# Editing a minibinder against a Chitinophaga response regulator

The starting design is a 66-residue minibinder, with two helices flanking a pair of short strands. Its target is a response regulator receiver domain-containing protein from Chitinophaga, possibly just one domain of it.

Target sequence: MRNTVHIFLADDDLDDQVLMKEAFSEVSEAVSFEFFENGRVLVDRINAGVLDGYPDLIVLDYNMPLMNGLDALMALQQISDWSDVPKVIWSTSRAEKMVADCMENGAAAYYRKPNDFAEYCRIAADMLSMAVANKVK

Starting binder: MTIEDKRFLVETFAPVKPIMERARRYGEGEGPVYISDFGYISPAALESTQEALEEIERMERELAEQ

Predicted starting complex, target first:
């Protein structure tokens, strides 16, 4: 049964991956993740066309090796079927230029990585709302 | 969309409904982005979330009449 909300998360920090997975489990039992170690791996998998369907949300860490979050965002916007999937940026910084660059290139949202788990859960709930909105459509 | 799909969406949405309702109010600001308690949200994403909330509410009413 594939009745789940599917989230792709590209983040090279295993602690972030664990914390996000834990935070989403506090919000909903119906979420599945696919993790990508960087933007290059994610974009290559999408271009290879070997996925069972589209995720409901893509979460991109800003600072990743090989291909950062902004680069991955821009690459995905050029792939016609994938431009409609909501993409959010997740970063330790929210400098105005970083936010502006991401939003100008199609990010649905830009989140600063929080300092405590309660904030992780609130951000996860916000991300889930966007994923559900996409799944309804 | 099947009844089971609608039940799934309503149940999955229930824990985040207050967040989506709160995000609706953030749209009172002007400009290309909105500042929420948690980050920056594009106007398009905010609008899409508001539309989804309305659709989920319709599904809730439909299921309640089963």
């Amino acid at each position: 049964m594939r009745n789940t909300v599917h989230i792709f998360l590209a983040d090279d920090d295993l602690d972030d991956q664990v914390l996000m997975k834990e935070a989403f489990s506090e919000v909903s039992e119906a979420v599945s993740f696919e993790f990508f170690e960087n933007g290059r791996v994610l974009v290559d998998r999408i271009n290879a066309g070997v996925l069972d369907g589209y995720p409901d949300l893509i979460v991109l860490d800003y600072n990743m090796p090989l291909m950062n979050g902004l680069d991955a965002l821009m690459a995905l916007q050029q792939i016609s079927d994938w431009s409609d999937v909501p993409k959010v940026i997740w970063s330790t910084s929210r400098a105005e230029k970083m936010v502006a660059d991401c939003m100008e290139n199609g990010a649905a949202a830009y989140y600063r990585k929080p300092n405590d788990f309660a904030e992780y859960c609130r951000i996860a709930a916000d991300m889930l709302s966007m994923a559900v909105a996409n799944k309804v459509k | 969309m099947t009844i089971e799909d609608k039940r799934f969406l309503v149940e999955t949405f229930a824990p985040v409904k207050p967040i989506m309702e709160r995000a609706r109010r953030y749209g009172e600001g002007e400009g290309p982005v909105y500042i929420s308690d948690f980050g920056y949200i594009s106007p398009a994403a905010l609008e899409s979330t508001q539309e989804a909330l309305e659709e989920i509410e319709r599904m809730e009413r439909e299921l309640a009449e089963q």

All structures and binding outcomes here are computed predictions, not measurements.

The binder's first helix lies along the target's last helix, setting V16, I19 and M20 against the target stretch from A125 to S129. Binder F8 reaches the target's N-terminal residues, and the second helix covers target A133 and V136. Binder Y40 and S42 form backbone hydrogen bonds with target Y110 and A108, along the edge of a strand.

## The first helix and the strand edge

The first design carries A23→F + F38→Y, and predicted affinity rises. Alanine made no steady contact, whereas F23 reaches target D126, S129 and M130. In the loop between the binder's strands, Y38 trades target I123 for P114 and E119, hydrogen-bonds to E119 and pairs backbones with target R112. Either the added surface or the new hydrogen bonds could explain the gain, and both edits are carried forward.

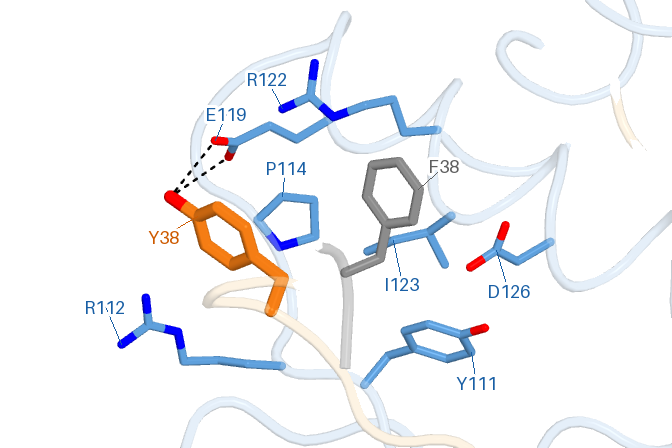
F38→Y near target R112, P114, E119 and I123, with the old side chain in gray, the new one in orange and target residues in blue. The close-ups each come from a single predicted structure, whose polar contacts are dashed; the text counts only contacts that most of the models share.

With F8→N + M20→F, the binder is predicted to bind worse than the best design so far. The small, polar N8 only grazes target N3, where the ring had rested. F20 meets target S129 and V132 as methionine did, which makes the lost ring the likelier cause. Neither edit is kept.

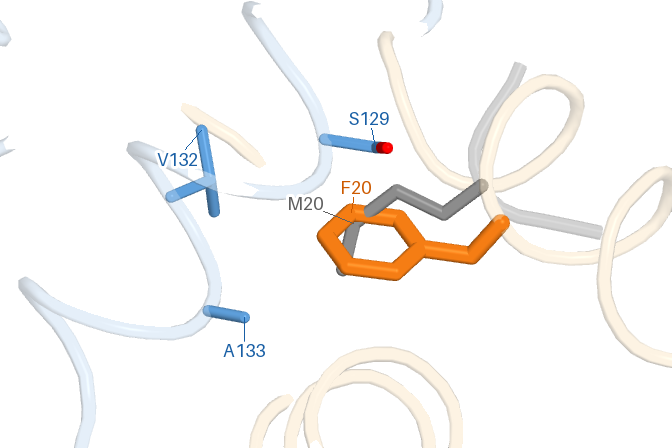
M20→F beside target S129, V132 and A133.

F23→Y + Y40→F comes out behind in the prediction. One edit adds a hydroxyl and the other removes one. Binder Y23 draws away from target D126, S129 and M130, while F40 holds on to target V99 and Y110 but loses the hydrogen bond and contact with target R94. Either change could be the costly one.

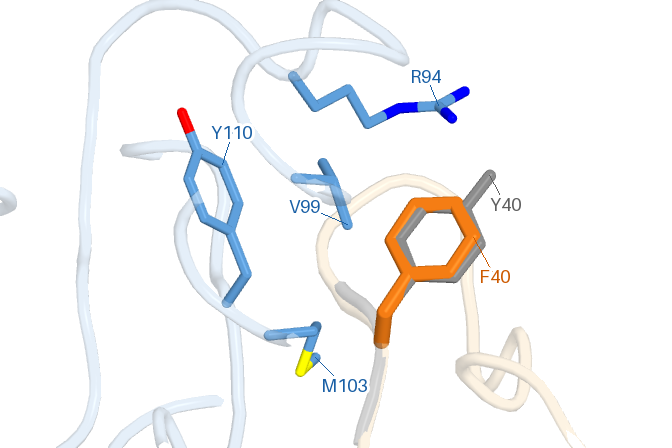
Y40→F among target R94, V99, M103 and Y110.

Predicted affinity holds about level with I35→F + Y38→F, so the pair is not adopted. Binder position 35 loses touch with target Y111. F38 gives up the hydrogen bond to target E119 but retains its backbone pairing and leans on target R122 and I123, which may compensate.

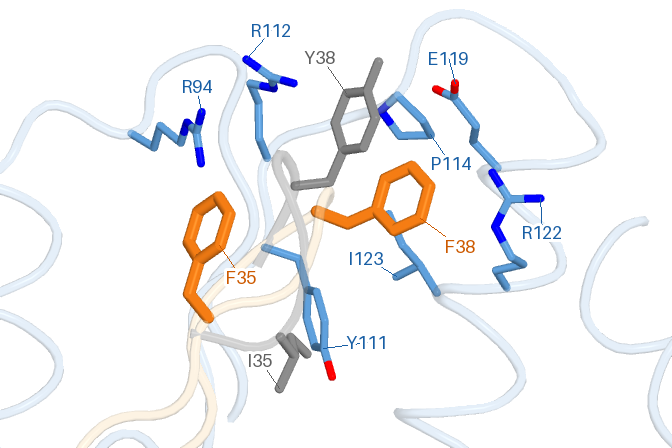
Y38→F and I35→F with target Y111, R112, E119, R122 and I123.

R22→Q + D37→S is predicted to be harmful. Both edits remove a charge: Q22 loses the salt bridge to target D126, and S37 lacks the hydrogen bond that the aspartate's backbone made to target R94. An acidic side chain may help hold this loop near the arginine, though the two effects cannot be separated.

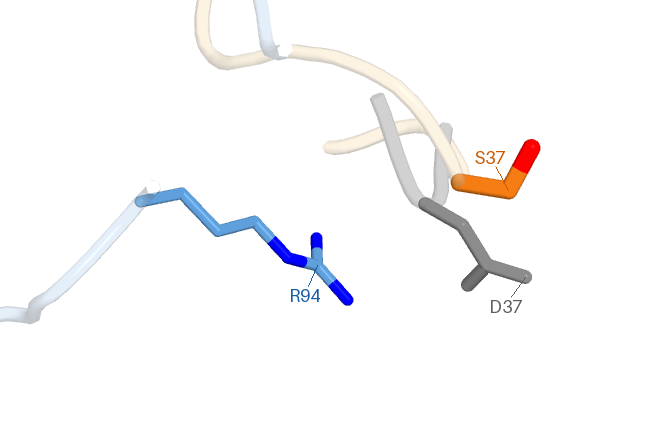
D37→S next to target R94.

The next design, I19→V + M20→F, is predicted to bind better. Although smaller than isoleucine, V19 touches target D126 and S129 as well as A125. F20 stays on target S129 and leaves V132. Nearby, binder F8 gains target T4, V5 and A30 as binder F13 loses its contacts, suggesting that the helix settles differently. The pair shares the credit and joins the best design so far.

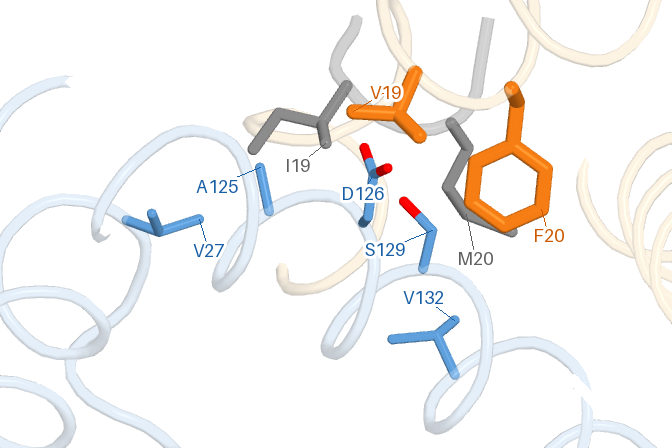
I19→V and M20→F facing target A125, D126, S129 and V132.

For M1→W + E4→Y + V16→L + F23→K, predicted affinity falls sharply. Binder W1 gains contact with target K135 and V136, Y4 remains peripheral, and L16 adds target S129. K23 hydrogen-bonds to that serine and forms a salt bridge with target D126, while binder R22 loses its own. These contacts do not readily explain so large a drop, but crowding at position 16 or loss of the ring at 23 might.

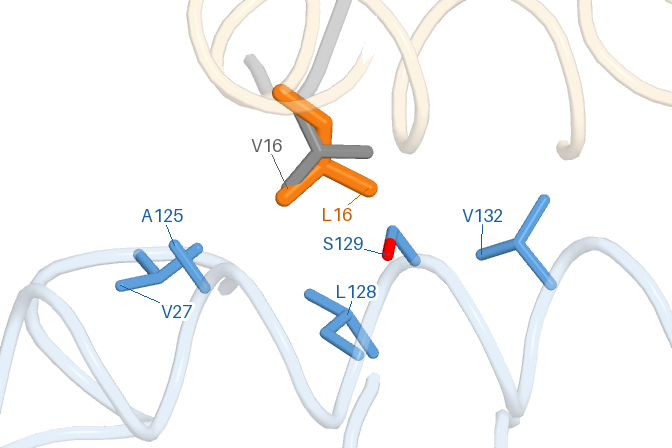
V16→L amid target V27, A125, L128, S129 and V132.

## The central loop and second strand

D37→P + I41→V is predicted to bind worse than the best design so far. The backbone of P37 still hydrogen-bonds to target R94, and V41 rests against target M130, which isoleucine only brushed. The contacts show no obvious loss, so the cost may lie in the missing charge or in proline's stiffening of the loop.

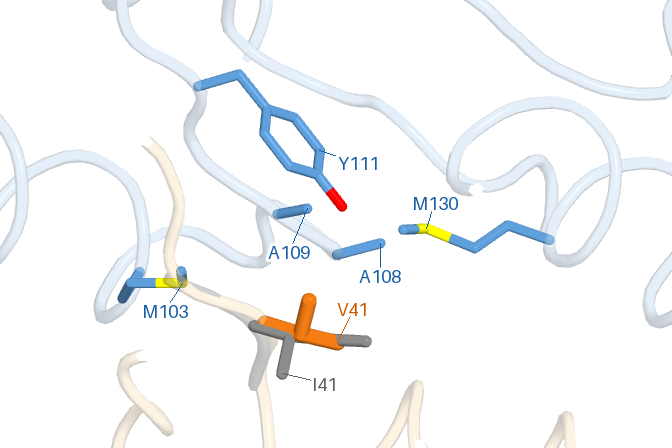
I41→V near target M103, A108, A109 and M130.

P15→K + R22→M + I41→V + I56→L comes out ahead in the prediction. K15 reaches target S28, V41 again meets target M130, and L56 spans target V132 as well as V136. Binder T12 also settles onto target L128 and V132, while M22 gives up the salt bridge to target D126. Removing a proline may let the first helix form more regularly, but no edit is isolated. All four are carried forward.

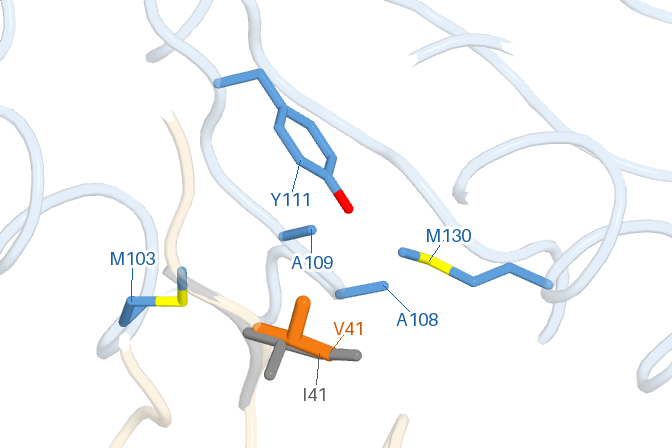
I41→V with target M103, Y111 and M130 around it.

Predicted affinity falls steeply with V16→I + D37→P. I16 touches the same target residues as valine did: A125, L128 and S129. This time P37 loses the backbone hydrogen bond to target R94. Both designs with this proline have fallen behind, which points toward the loop edit.

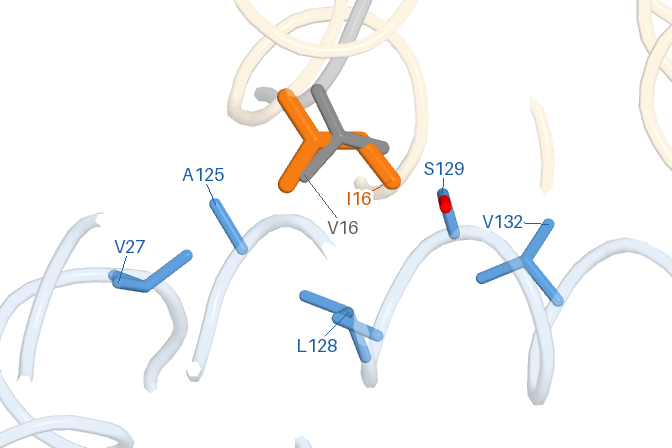
V16→I against target A125, L128 and S129.

## The second helix and the interface rim

D5→E + Y34→M + S48→G + E55→S is predicted to be harmless but brings no gain, and the best design so far stands. Binder positions 5 and 48 only skim the target before and after. M34 loses tyrosine's hydrogen bond and contact with target R94, and S55 largely withdraws from target V136, so those interactions appear dispensable here.

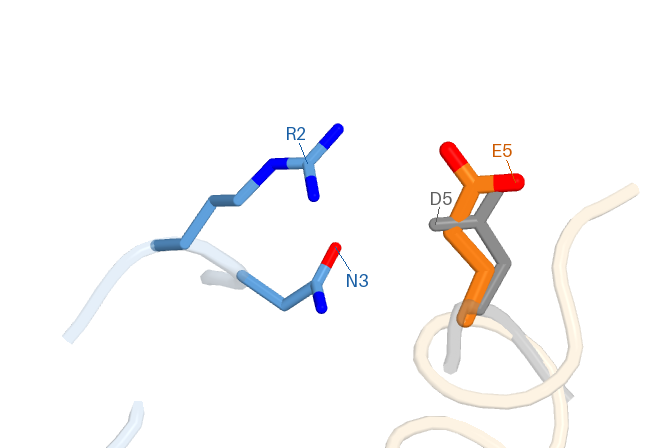
D5→E beside target R2 and N3.

A design with F8→H + Y40→R + S48→K + L56→I is predicted to bind far worse. H8 keeps only target N3 from the patch that phenylalanine covered, and I56 loses target V132. R40 preserves the backbone pairing but not the hydrogen bond to target R94, and K48 lies close to target K137. Lost nonpolar contact and repulsion between positive charges may both contribute.

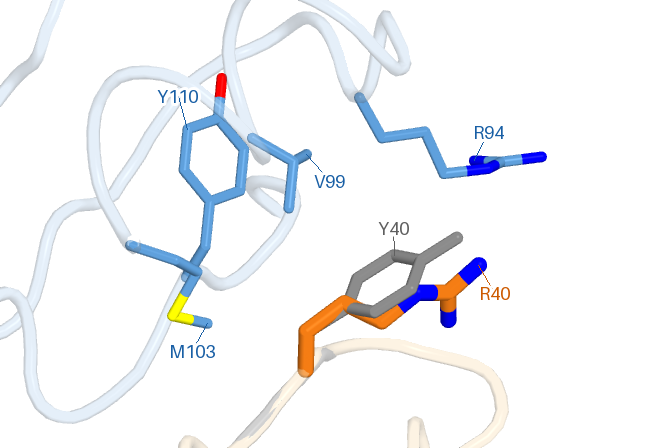
Y40→R among target R94, V99, M103 and Y110.

V16→I + A45→Q leaves predicted affinity about where it was, and neither edit is kept. I16 again matches valine's contacts. Q45 extends to target M130 while staying on A108, and binder T49 loses target A133. Since isoleucine is tolerated here, proline is the likelier source of the earlier drop with V16→I + D37→P.

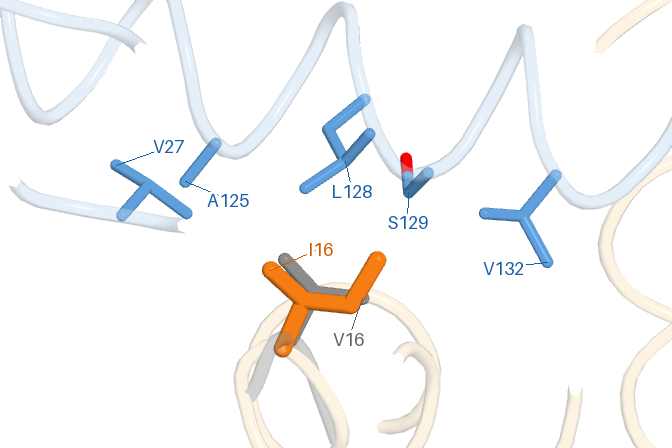
V16→I with target V27, A125, L128 and S129.

V16→I + E51→R comes out roughly even in the prediction and is also set aside. Binder position 51 has no lasting contact with the target under either charge, which probably explains why the reversal matters little. I16 keeps its usual neighbours, and its extra methyl group brings no evident benefit.

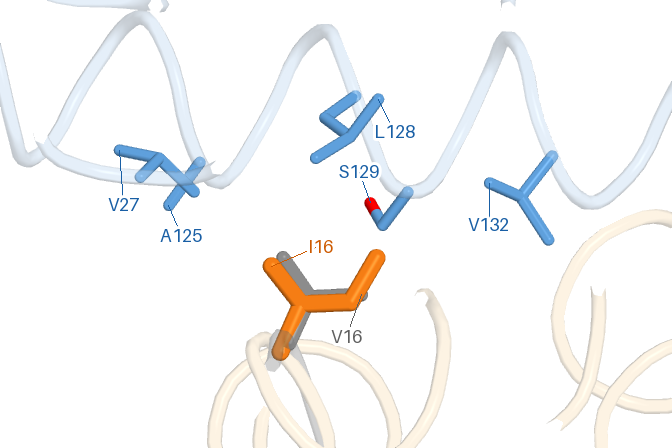
V16→I near target L128, S129 and V132.

## The target's helix tip and the binder's loop

With L9→N + K15→E + I35→E + D37→N, the design falls far behind in the prediction. N9 loses target K135, and binder T12 slips off target L128 and V132. N37 no longer makes the backbone hydrogen bond to target R94. E15 gains a hydrogen bond to target S28 and E35 a salt bridge to target R94, but these polar links apparently cannot make up for a looser helix and loop.

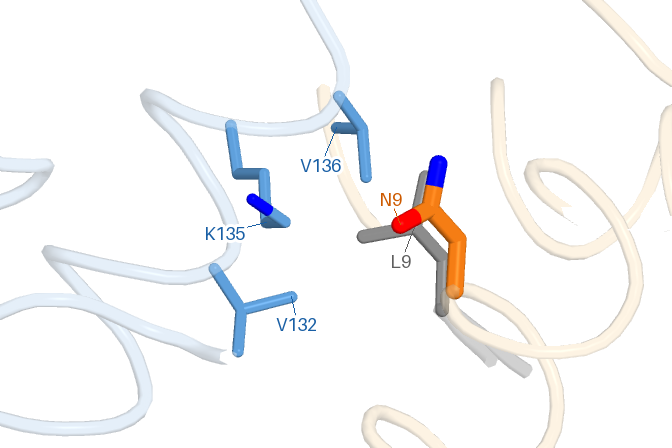
L9→N beside target V132, K135 and V136.

L9→I + F20→I + Y38→F + E51→R is predicted to be very harmful. I9 loses target K135, I20 stays on target S129, F38 loses the hydrogen bond to target E119, and R51 remains out of contact. The last two edits have each appeared in a design with unchanged predicted affinity, so suspicion falls on the isoleucines. They branch close to the backbone and may fit these helix positions poorly.

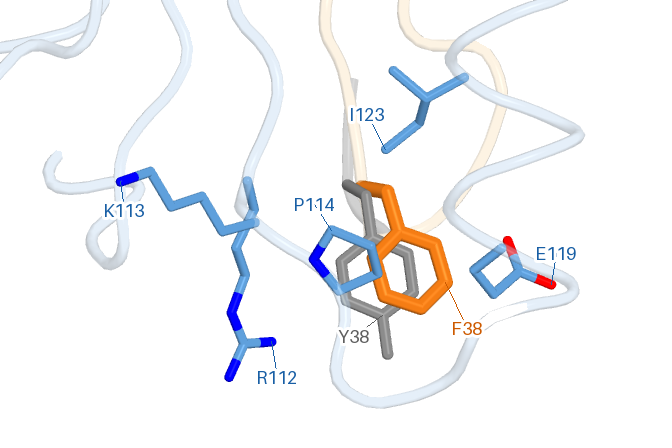
Y38→F near target R112, P114, E119 and I123.

## The whole interface

The best design overall carries P15→K + I19→V + M20→F + R22→M + A23→F + F38→Y + I41→V + I56→L. It is predicted to bind far better than the starting design, and its interface is modelled with confidence.

Final binder: MTIEDKRFLVETFAKVKPVFEMFRRYGEGEGPVYISDYGYVSPAALESTQEALEELERMERELAEQ

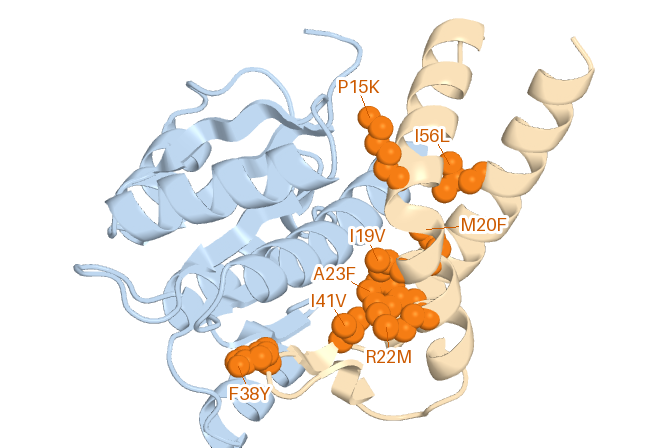
The final complex, with the target in pale blue, the binder in pale orange and side chains that differ from the start as orange spheres.

The predictions favor a largely nonpolar binder face along the target's last helix. It has compact side chains at 16 and 19, phenylalanines at 20 and 23 over target S129, D126 and M130, and leucines at 9 and 56 near target V136. Binder F8 extends this face onto the target's N-terminal patch. Because the edits came in groups, these preferences are inferences.

Along the strand edge, the predictions favor backbone pairing from binder positions 38, 40 and 42, with aspartate at 37 and tyrosine at 40 engaging target R94. Binder position 38 suits an aromatic ring, and tyrosine there adds a hydrogen bond to target E119. Binder positions 5, 34, 45, 51 and 55 appear more forgiving.

The changes to avoid are those shared by designs with lower predicted affinity: replacing binder D37, putting more polar side chains at 8 or 23, and giving up L9 or Y40. Positive charge beside target R94 or K137 is also suspect, and a new salt bridge is no assurance of better predicted binding.